The target is a DNA-binding protein from Pseudomonadota.

Target sequence, possibly a single domain of the protein: MCQIFAGQDPENYSYVSRSIRLDGQVTSIRLEGLYWSVLDDVAQSQGFTTPEFISRLHREVMELRGAPQNFTSLLRSACLIYTDNRLATRLEDQRQLKAS

Starting nanobody, numbered sequentially along the chain: QVQLQESGGGLEQPGGSLRLSCATSGVSLSVLTPGWYRQAPGKQRELVATFIGLRSTEYADFVEGRFTISRDNAKNTVYLQMNGLRPEDTAVYYCHAFRFGSGPPVLEHYWGQGTQVTVSS

The two are predicted to dock like this:
Amino acid sequence: MCQIFAGQDPENYSYVSRSIRLDGQVTSIRLEGLYWSVLDDVAQSQGFTTPEFISRLHREVMELRGAPQNFTSLLRSACLIYTDNRLATRLEDQRQLKAS
Amino acid sequence: QVQLQESGGGLEQPGGSLRLSCATSGVSLSVLTPGWYRQAPGKQRELVATFIGLRSTEYADFVEGRFTISRDNAKNTVYLQMNGLRPEDTAVYYCHAFRFGSGPPVLEHYWGQGTQVTVSS
């Protein structure tokens, strides 16, 4: 068995629920712990608490595409996009340093 | 300043094909998450296709396997291959891209000016 997968913190794939205010209503959101860690990171990078970031993201998505059918699935997608954006930004920064 | 510029729209017959292109400037396409939206007269703008990650994509149900989004980061260009066109596909098609921002708003969105696709009945 690959040590990366077997040796990871079990909380990474265990469900954690957090209460978040969406559209004035307190909503319980259940995600695997690793996704919460990514959401905490993206929120911190923008100077928000995690509830503030999630609430603002929900509003912005509603304005763009209407109410999401499955907001937890949208949050998992956001985590993927964020990690890709960070990697791509790091690679672009390396390219610009080499070109200077 | 990030700019998106669509091309490739036009008039087509039912069952025909078009390939839309979206040129990205001001930033490398590699740092953006691109997609396509459309808006028909009197209707709200709706998602057609979008990237979710480097290779992962999402399509609206109405696409029914007829359209394919792709990207060429070396050319800073996003494509929408549209096959099996139907009259209900008639709309202005918008290139869209986003990235996470550094504050409000939490997403930085970029939009092209749109390209008209008309499928004659």

All structures here are predictions, and every effect on binding is computed from them rather than measured.

## Design 1: serine to histidine

What happens when the binder's CDR3 loop takes the mutation S102H? The design ranks level with the starting nanobody, which remains the template, the best design so far. Serine only grazes the target's Q46, and the larger histidine does the same, so the ring appears to add little.

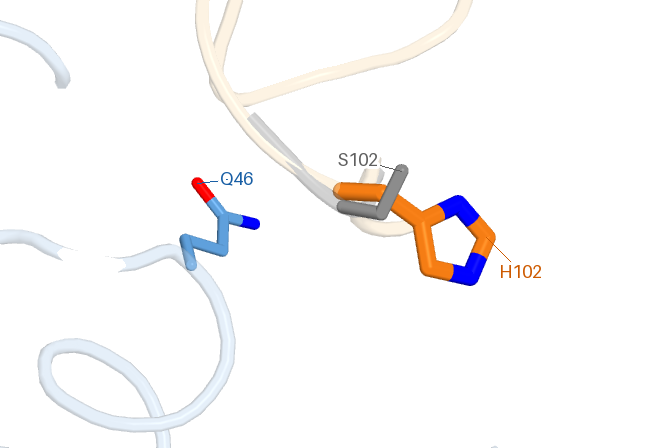
S102H beside the target's Q46, with the old side chain in gray, the new one in orange and target residues in blue. The close-ups each come from a single predicted structure, whose polar contacts are dashed; a bond that most other predictions lack is treated as absent in the text.

## Design 2: leucine to phenylalanine

How does L107F, further along CDR3, fare? It ranks far lower. The template's L107 rests against the target's L57 and makes a backbone hydrogen bond to its E60, whereas phenylalanine yields no reliable model of the complex. Both side chains are hydrophobic, so shape is the likely problem: a broad, rigid ring may not fit where leucine does.

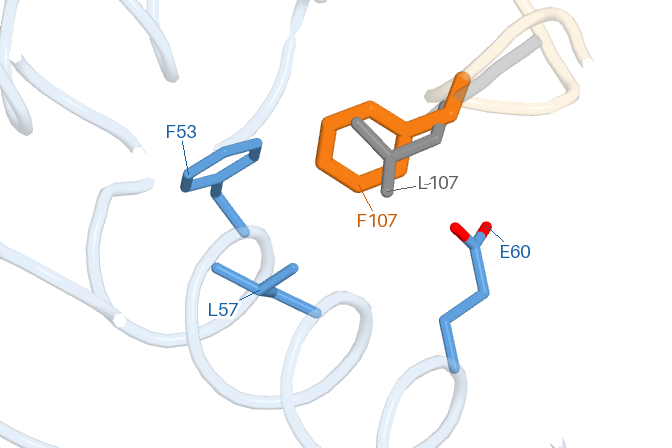
L107F with the target's F53, L57 and E60.

## Design 3: two polar positions

What if S102H returns with a second CDR3 mutation, as S102H+H109N? The pair ranks higher and becomes the template. The binder's H102 still just brushes the target's Q46. Its H109 lightly touched the target's E60 and L64, while N109 reaches only L64, and the binder's H96 now settles against L64 too.

Since S102H alone changed little, the gain probably comes from H109N or from the combination. The smaller asparagine may leave room for closer packing around the target's L64.

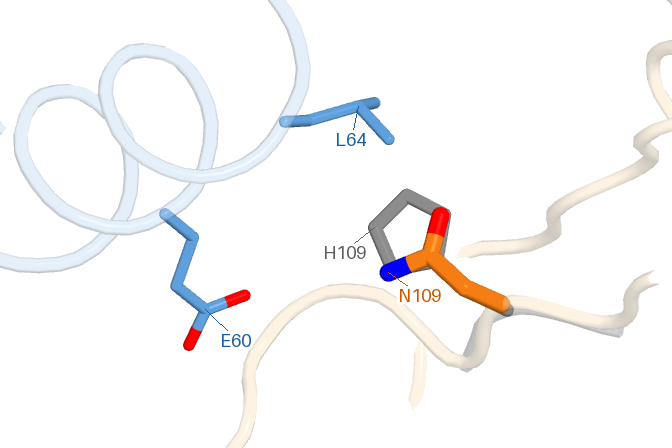
H109N with the target's E60 and L64.

## Design 4: proline and leucine

Where does P104N+L107M, both in CDR3, place the design? Far lower than the template. The binder's P104 lay against the target's loop residue F48, and its L107 against L57, but the variant cannot be placed with confidence. Asparagine gives up proline's rigidity and methionine is more flexible than leucine, so either could unsettle the loop.

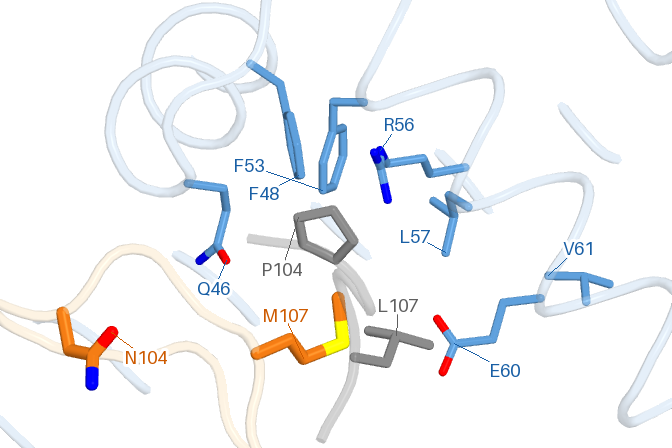
P104N+L107M with target residues including F48, L57 and E60.

## Design 5: proline to arginine

What does a positive charge do in CDR3, through P105R? This design ranks far higher and takes over as the template. Proline hardly reached the target's E60. Arginine lies along that residue and forms a salt bridge with the target's E63, so its length and charge seem well matched to this acidic stretch of helix.

The binder's neighboring P104 also trades its packing against the target's F48 for a backbone hydrogen bond to R56, which may contribute.

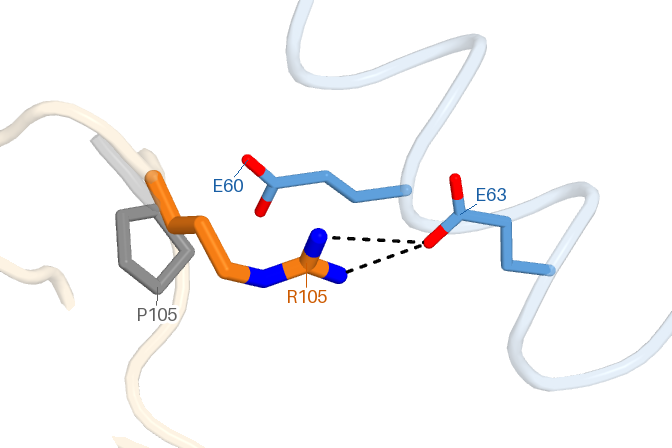
P105R with the target's E60 and E63.

## Design 6: valine to tyrosine

What follows from V106Y, the next position in CDR3? The design drops far lower, with no dependable binding pose. The template's V106 nestles among the target's Q46, F48, F53, R56, L57 and E60, and its backbone hydrogen-bonds to Q46 and E60. Tyrosine is probably too large for such an enclosed site.

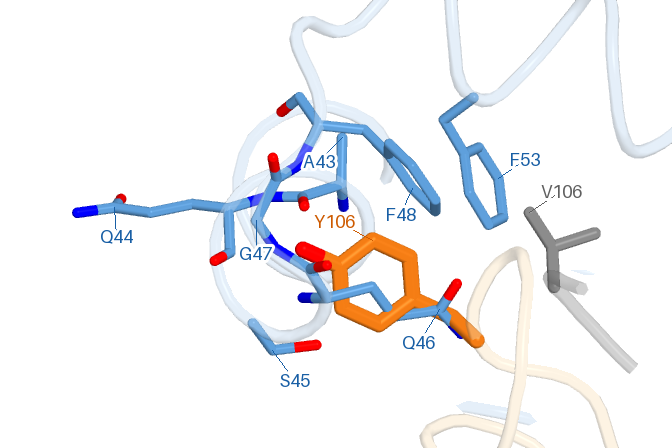
V106Y laid onto the template's pose, with target residues including Q46, F48 and F53.

## Design 7: arginine to tyrosine

How does the same aromatic residue do as R105Y? It ranks far lower than the template. Tyrosine still leans on the target's E60, but the salt bridge to E63 is gone. This suggests that covering the helix is not enough, and that arginine's charge supplies much of its value.

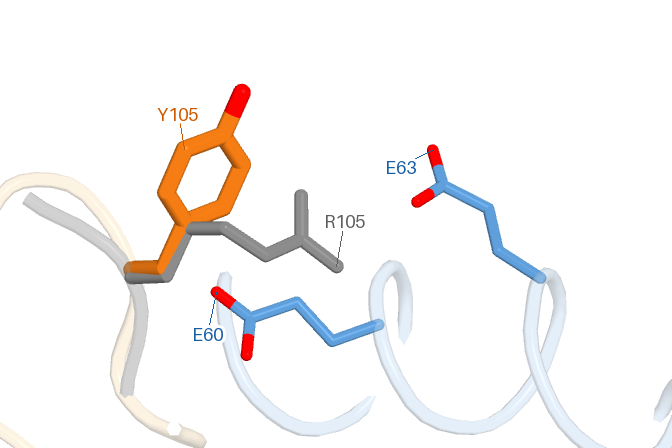
R105Y with the target's E60 and E63.

## Design 8: valine to glutamine

What about a polar side chain in CDR3, with V106Q? The result ranks far lower, and the prediction settles on no convincing complex. Valine sat against the target's hydrophobic F48, F53 and L57. Glutamine is longer and carries an amide that is costly to bury without partners, so both size and polarity may count against it.

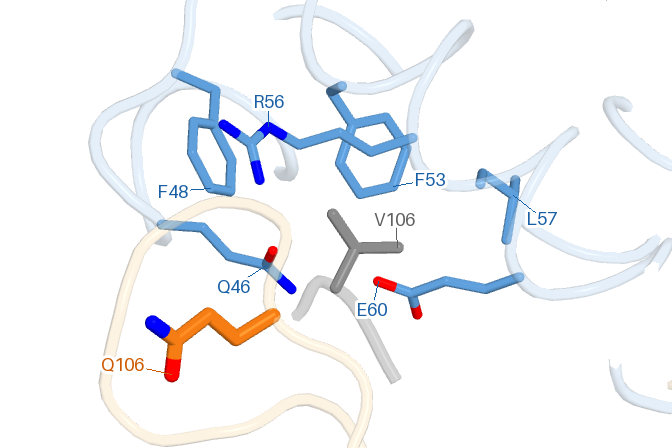
V106Q laid onto the template's pose, with target residues including F48, F53 and L57.

## Design 9: two aliphatic replacements

How does H96L+V106I, both in CDR3, compare? It ranks lower. The binder's L96 only skims the target's L64, where histidine made firm contact. Its I106 keeps the backbone hydrogen bonds to the target's Q46 and E60 and most of valine's packing, though not that against Q46. Isoleucine seems to fit better than tyrosine or glutamine, but either mutation could cause the decline.

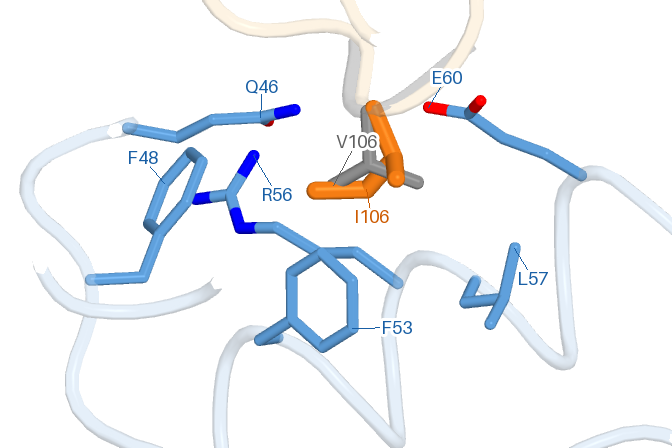
V106I with the target's Q46, F48, F53, R56, L57 and E60.

## Design 10: glycine and arginine

What comes of G53D+R105L, which changes CDR2 and CDR3 together? The design falls far lower, and its position on the target is uncertain. The binder's G53 lay just within reach of the target's I81 and D84, so an aspartate there could be crowded or repelled. Leucine, meanwhile, cannot reproduce R105's salt bridge to the target's E63. Their separate effects are unknown.

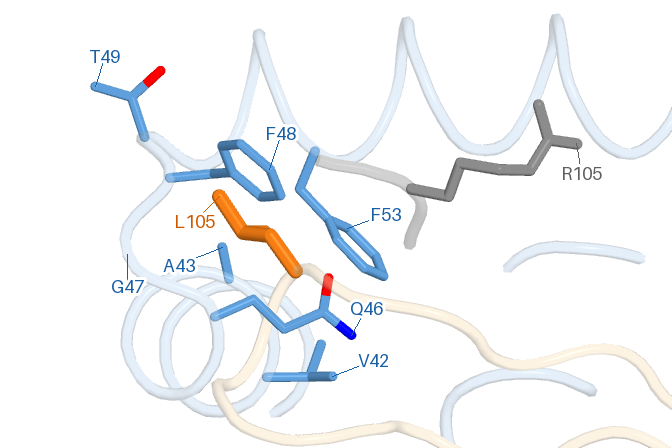
R105L laid onto the template's pose, with target residues including Q46, F48 and F53.

## Design 11: two charged positions

Where does E58Y+R105N, again spanning CDR2 and CDR3, end up? It ranks far lower. The binder's E58 formed a salt bridge with the target's R65, while tyrosine finds no lasting partner. N105 keeps contact with the target's E60 but lacks the bridge to E63.

The binder's T33 also loses its packing against the target's I81, as does V106 against Q46 and E60. Removing the charge pairs plausibly loosens the wider interface, though neither mutation is isolated here.

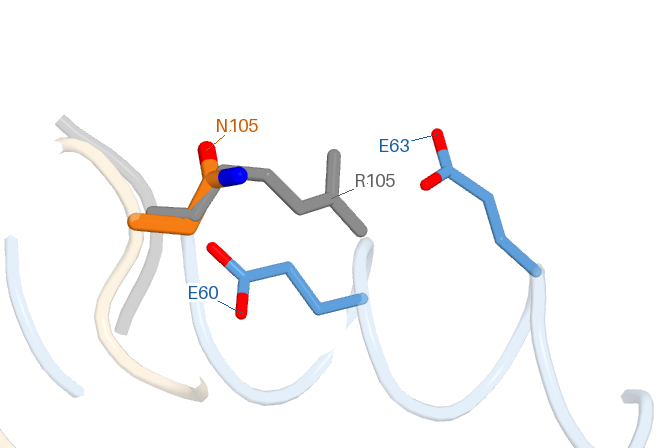
R105N with the target's E60 and E63.

## Design 12: serine to threonine

What does an extra methyl group do in CDR1, with S30T? The ranking stays about the same, and the template is kept. Serine and threonine both make only glancing contact with the target's N85 and A88, as expected at the rim of an interface.

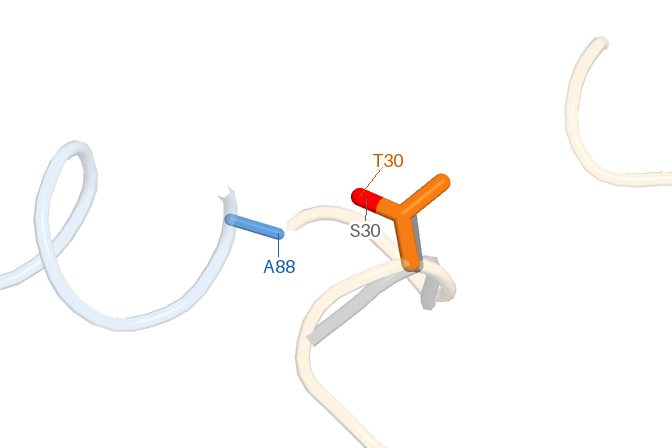
S30T with the target's A88.

## Design 13: phenylalanine to serine

How does the design respond to F100S in CDR3? It ranks far lower and gives no trustworthy pose. The template's F100 fills a hydrophobic pocket lined by the target's V42, F53, A78, I81 and Y82. Small, polar serine would leave that space largely empty, which points to the ring as a main anchor.

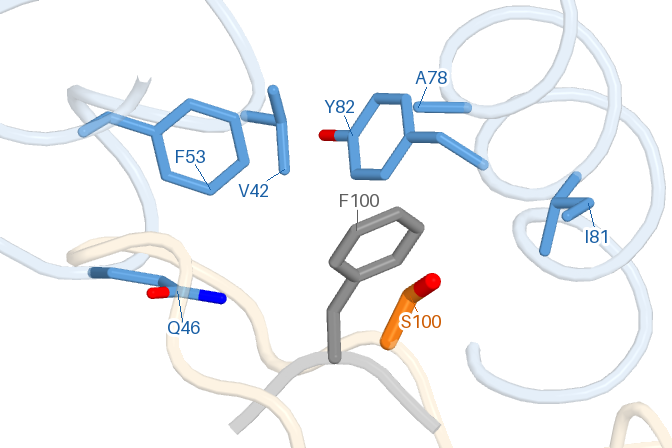
F100S laid onto the template's pose, with target residues including V42, F53, I81 and Y82.

## Design 14: valine to serine

What does serine do in CDR1, as V31S? The design ranks roughly even with the template, which stays in place. Valine rested on the target's A88, whereas serine just brushes its N85. That small hydrophobic contact appears dispensable.

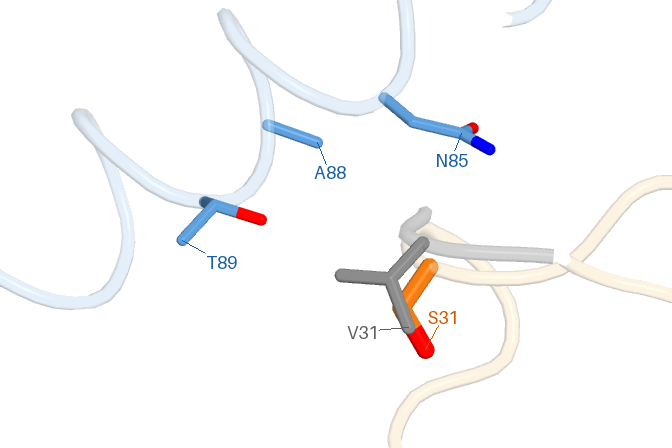
V31S with the target's N85, A88 and T89.

## Design 15: leucine and glycine

What is the effect of L32S+G103F, in CDR1 and CDR3 respectively? The pair ranks lower. The binder's L32 had no stable contact with the target, and S32 merely grazes N85. F103 sits against the target's F48, which glycine scarcely reached.

Elsewhere, the binder's T33 and F100 lose their packing against the target's I81 and V42 respectively, and its L54 loses a backbone hydrogen bond to D84. Either mutation might shift the loops, costing more than the new aromatic contact brings.

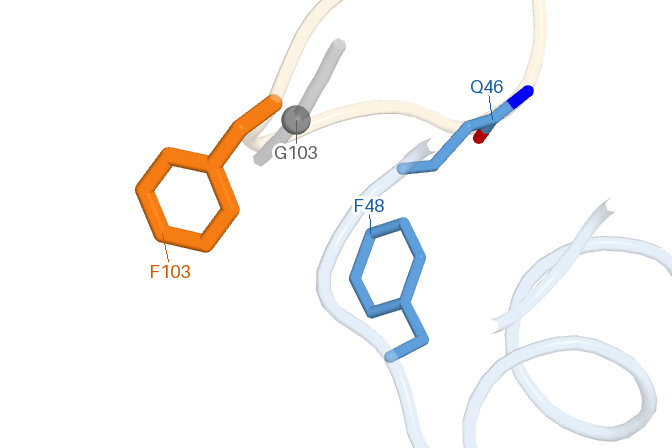
G103F with the target's Q46 and F48.

## Design 16: leucine to serine

How does L54S in CDR2 compare? It ranks much the same, so the template is unchanged. Serine gives up leucine's packing against the target's D84 but keeps the backbone hydrogen bond, which needs no particular side chain. The binder's I52 also moves into closer contact with the target's S77 and I81, perhaps compensating.

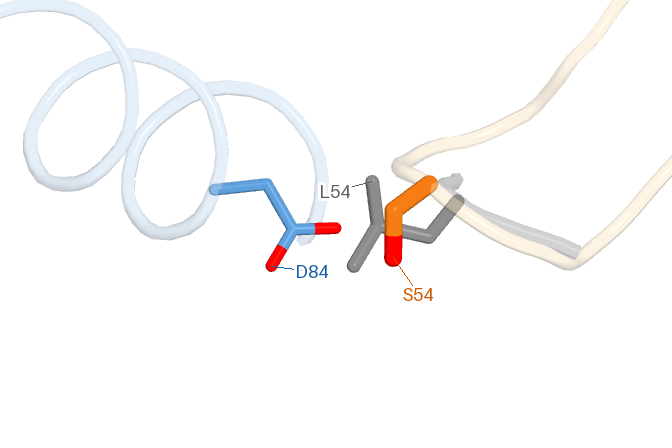
L54S with the target's D84.

## Design 17: isoleucine and leucine

What happens with I52K+L107V, in CDR2 and CDR3? The design ranks far lower, with no credible placement on the target. The binder's I52 lay loosely beside the target's S77, L80 and I81, a mostly nonpolar patch that may suit lysine poorly. Valine may be too short to replace L107 against the target's L57. Either could be responsible.

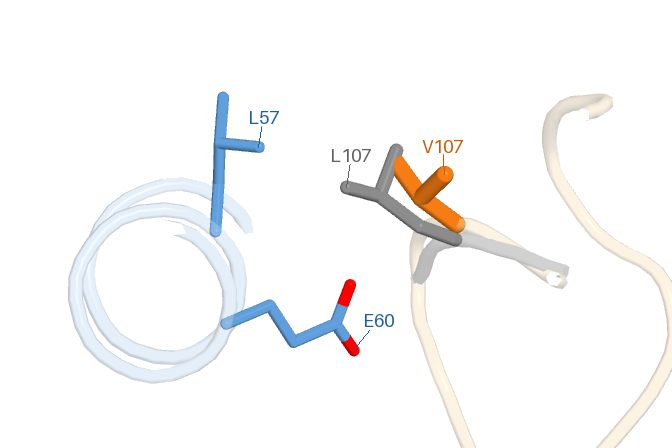
L107V with the target's L57 and E60.

## What the predictions favor

The best design overall is design 5, carrying S102H+P105R+H109N. It ranks far higher than the starting nanobody, and its predicted interface is confident.

Final sequence: QVQLQESGGGLEQPGGSLRLSCATSGVSLSVLTPGWYRQAPGKQRELVATFIGLRSTEYADFVEGRFTISRDNAKNTVYLQMNGLRPEDTAVYYCHAFRFGHGPRVLENYWGQGTQVTVSS

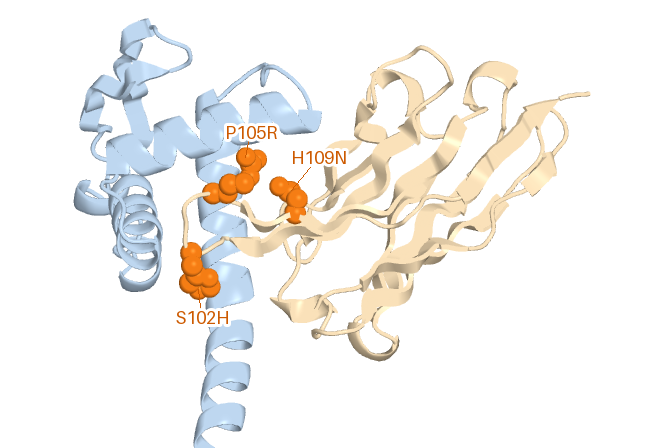
The final complex, with the target in pale blue, the binder in pale orange and side chains that differ from the start as orange spheres.

Against this largely helical surface, the predictions favor an interface carried by CDR3. They call for a large hydrophobic ring at binder position 100, in the pocket around the target's F53, I81 and Y82. Position 106 suits a compact hydrophobic residue such as valine, with its backbone bonded to the target's Q46 and E60. Leucine is preferred at 107, against the target's L57: every design replacing it ranks far lower, although only phenylalanine is tested alone.

Charge pairing adds to this core. The models favor arginine at binder position 105, reaching the target's E63. On weaker evidence from paired mutations, they also favor asparagine at 109, histidine at 96 against the target's L64, and glutamate at 58 opposite its R65. Binder positions 30, 31, 54 and 102 tolerate the substitutions tried.

The changes to avoid, by these predictions, are a small polar residue at binder position 100, bulky or polar residues at 106, an aromatic ring at 107, and loss of the positive charge at 105.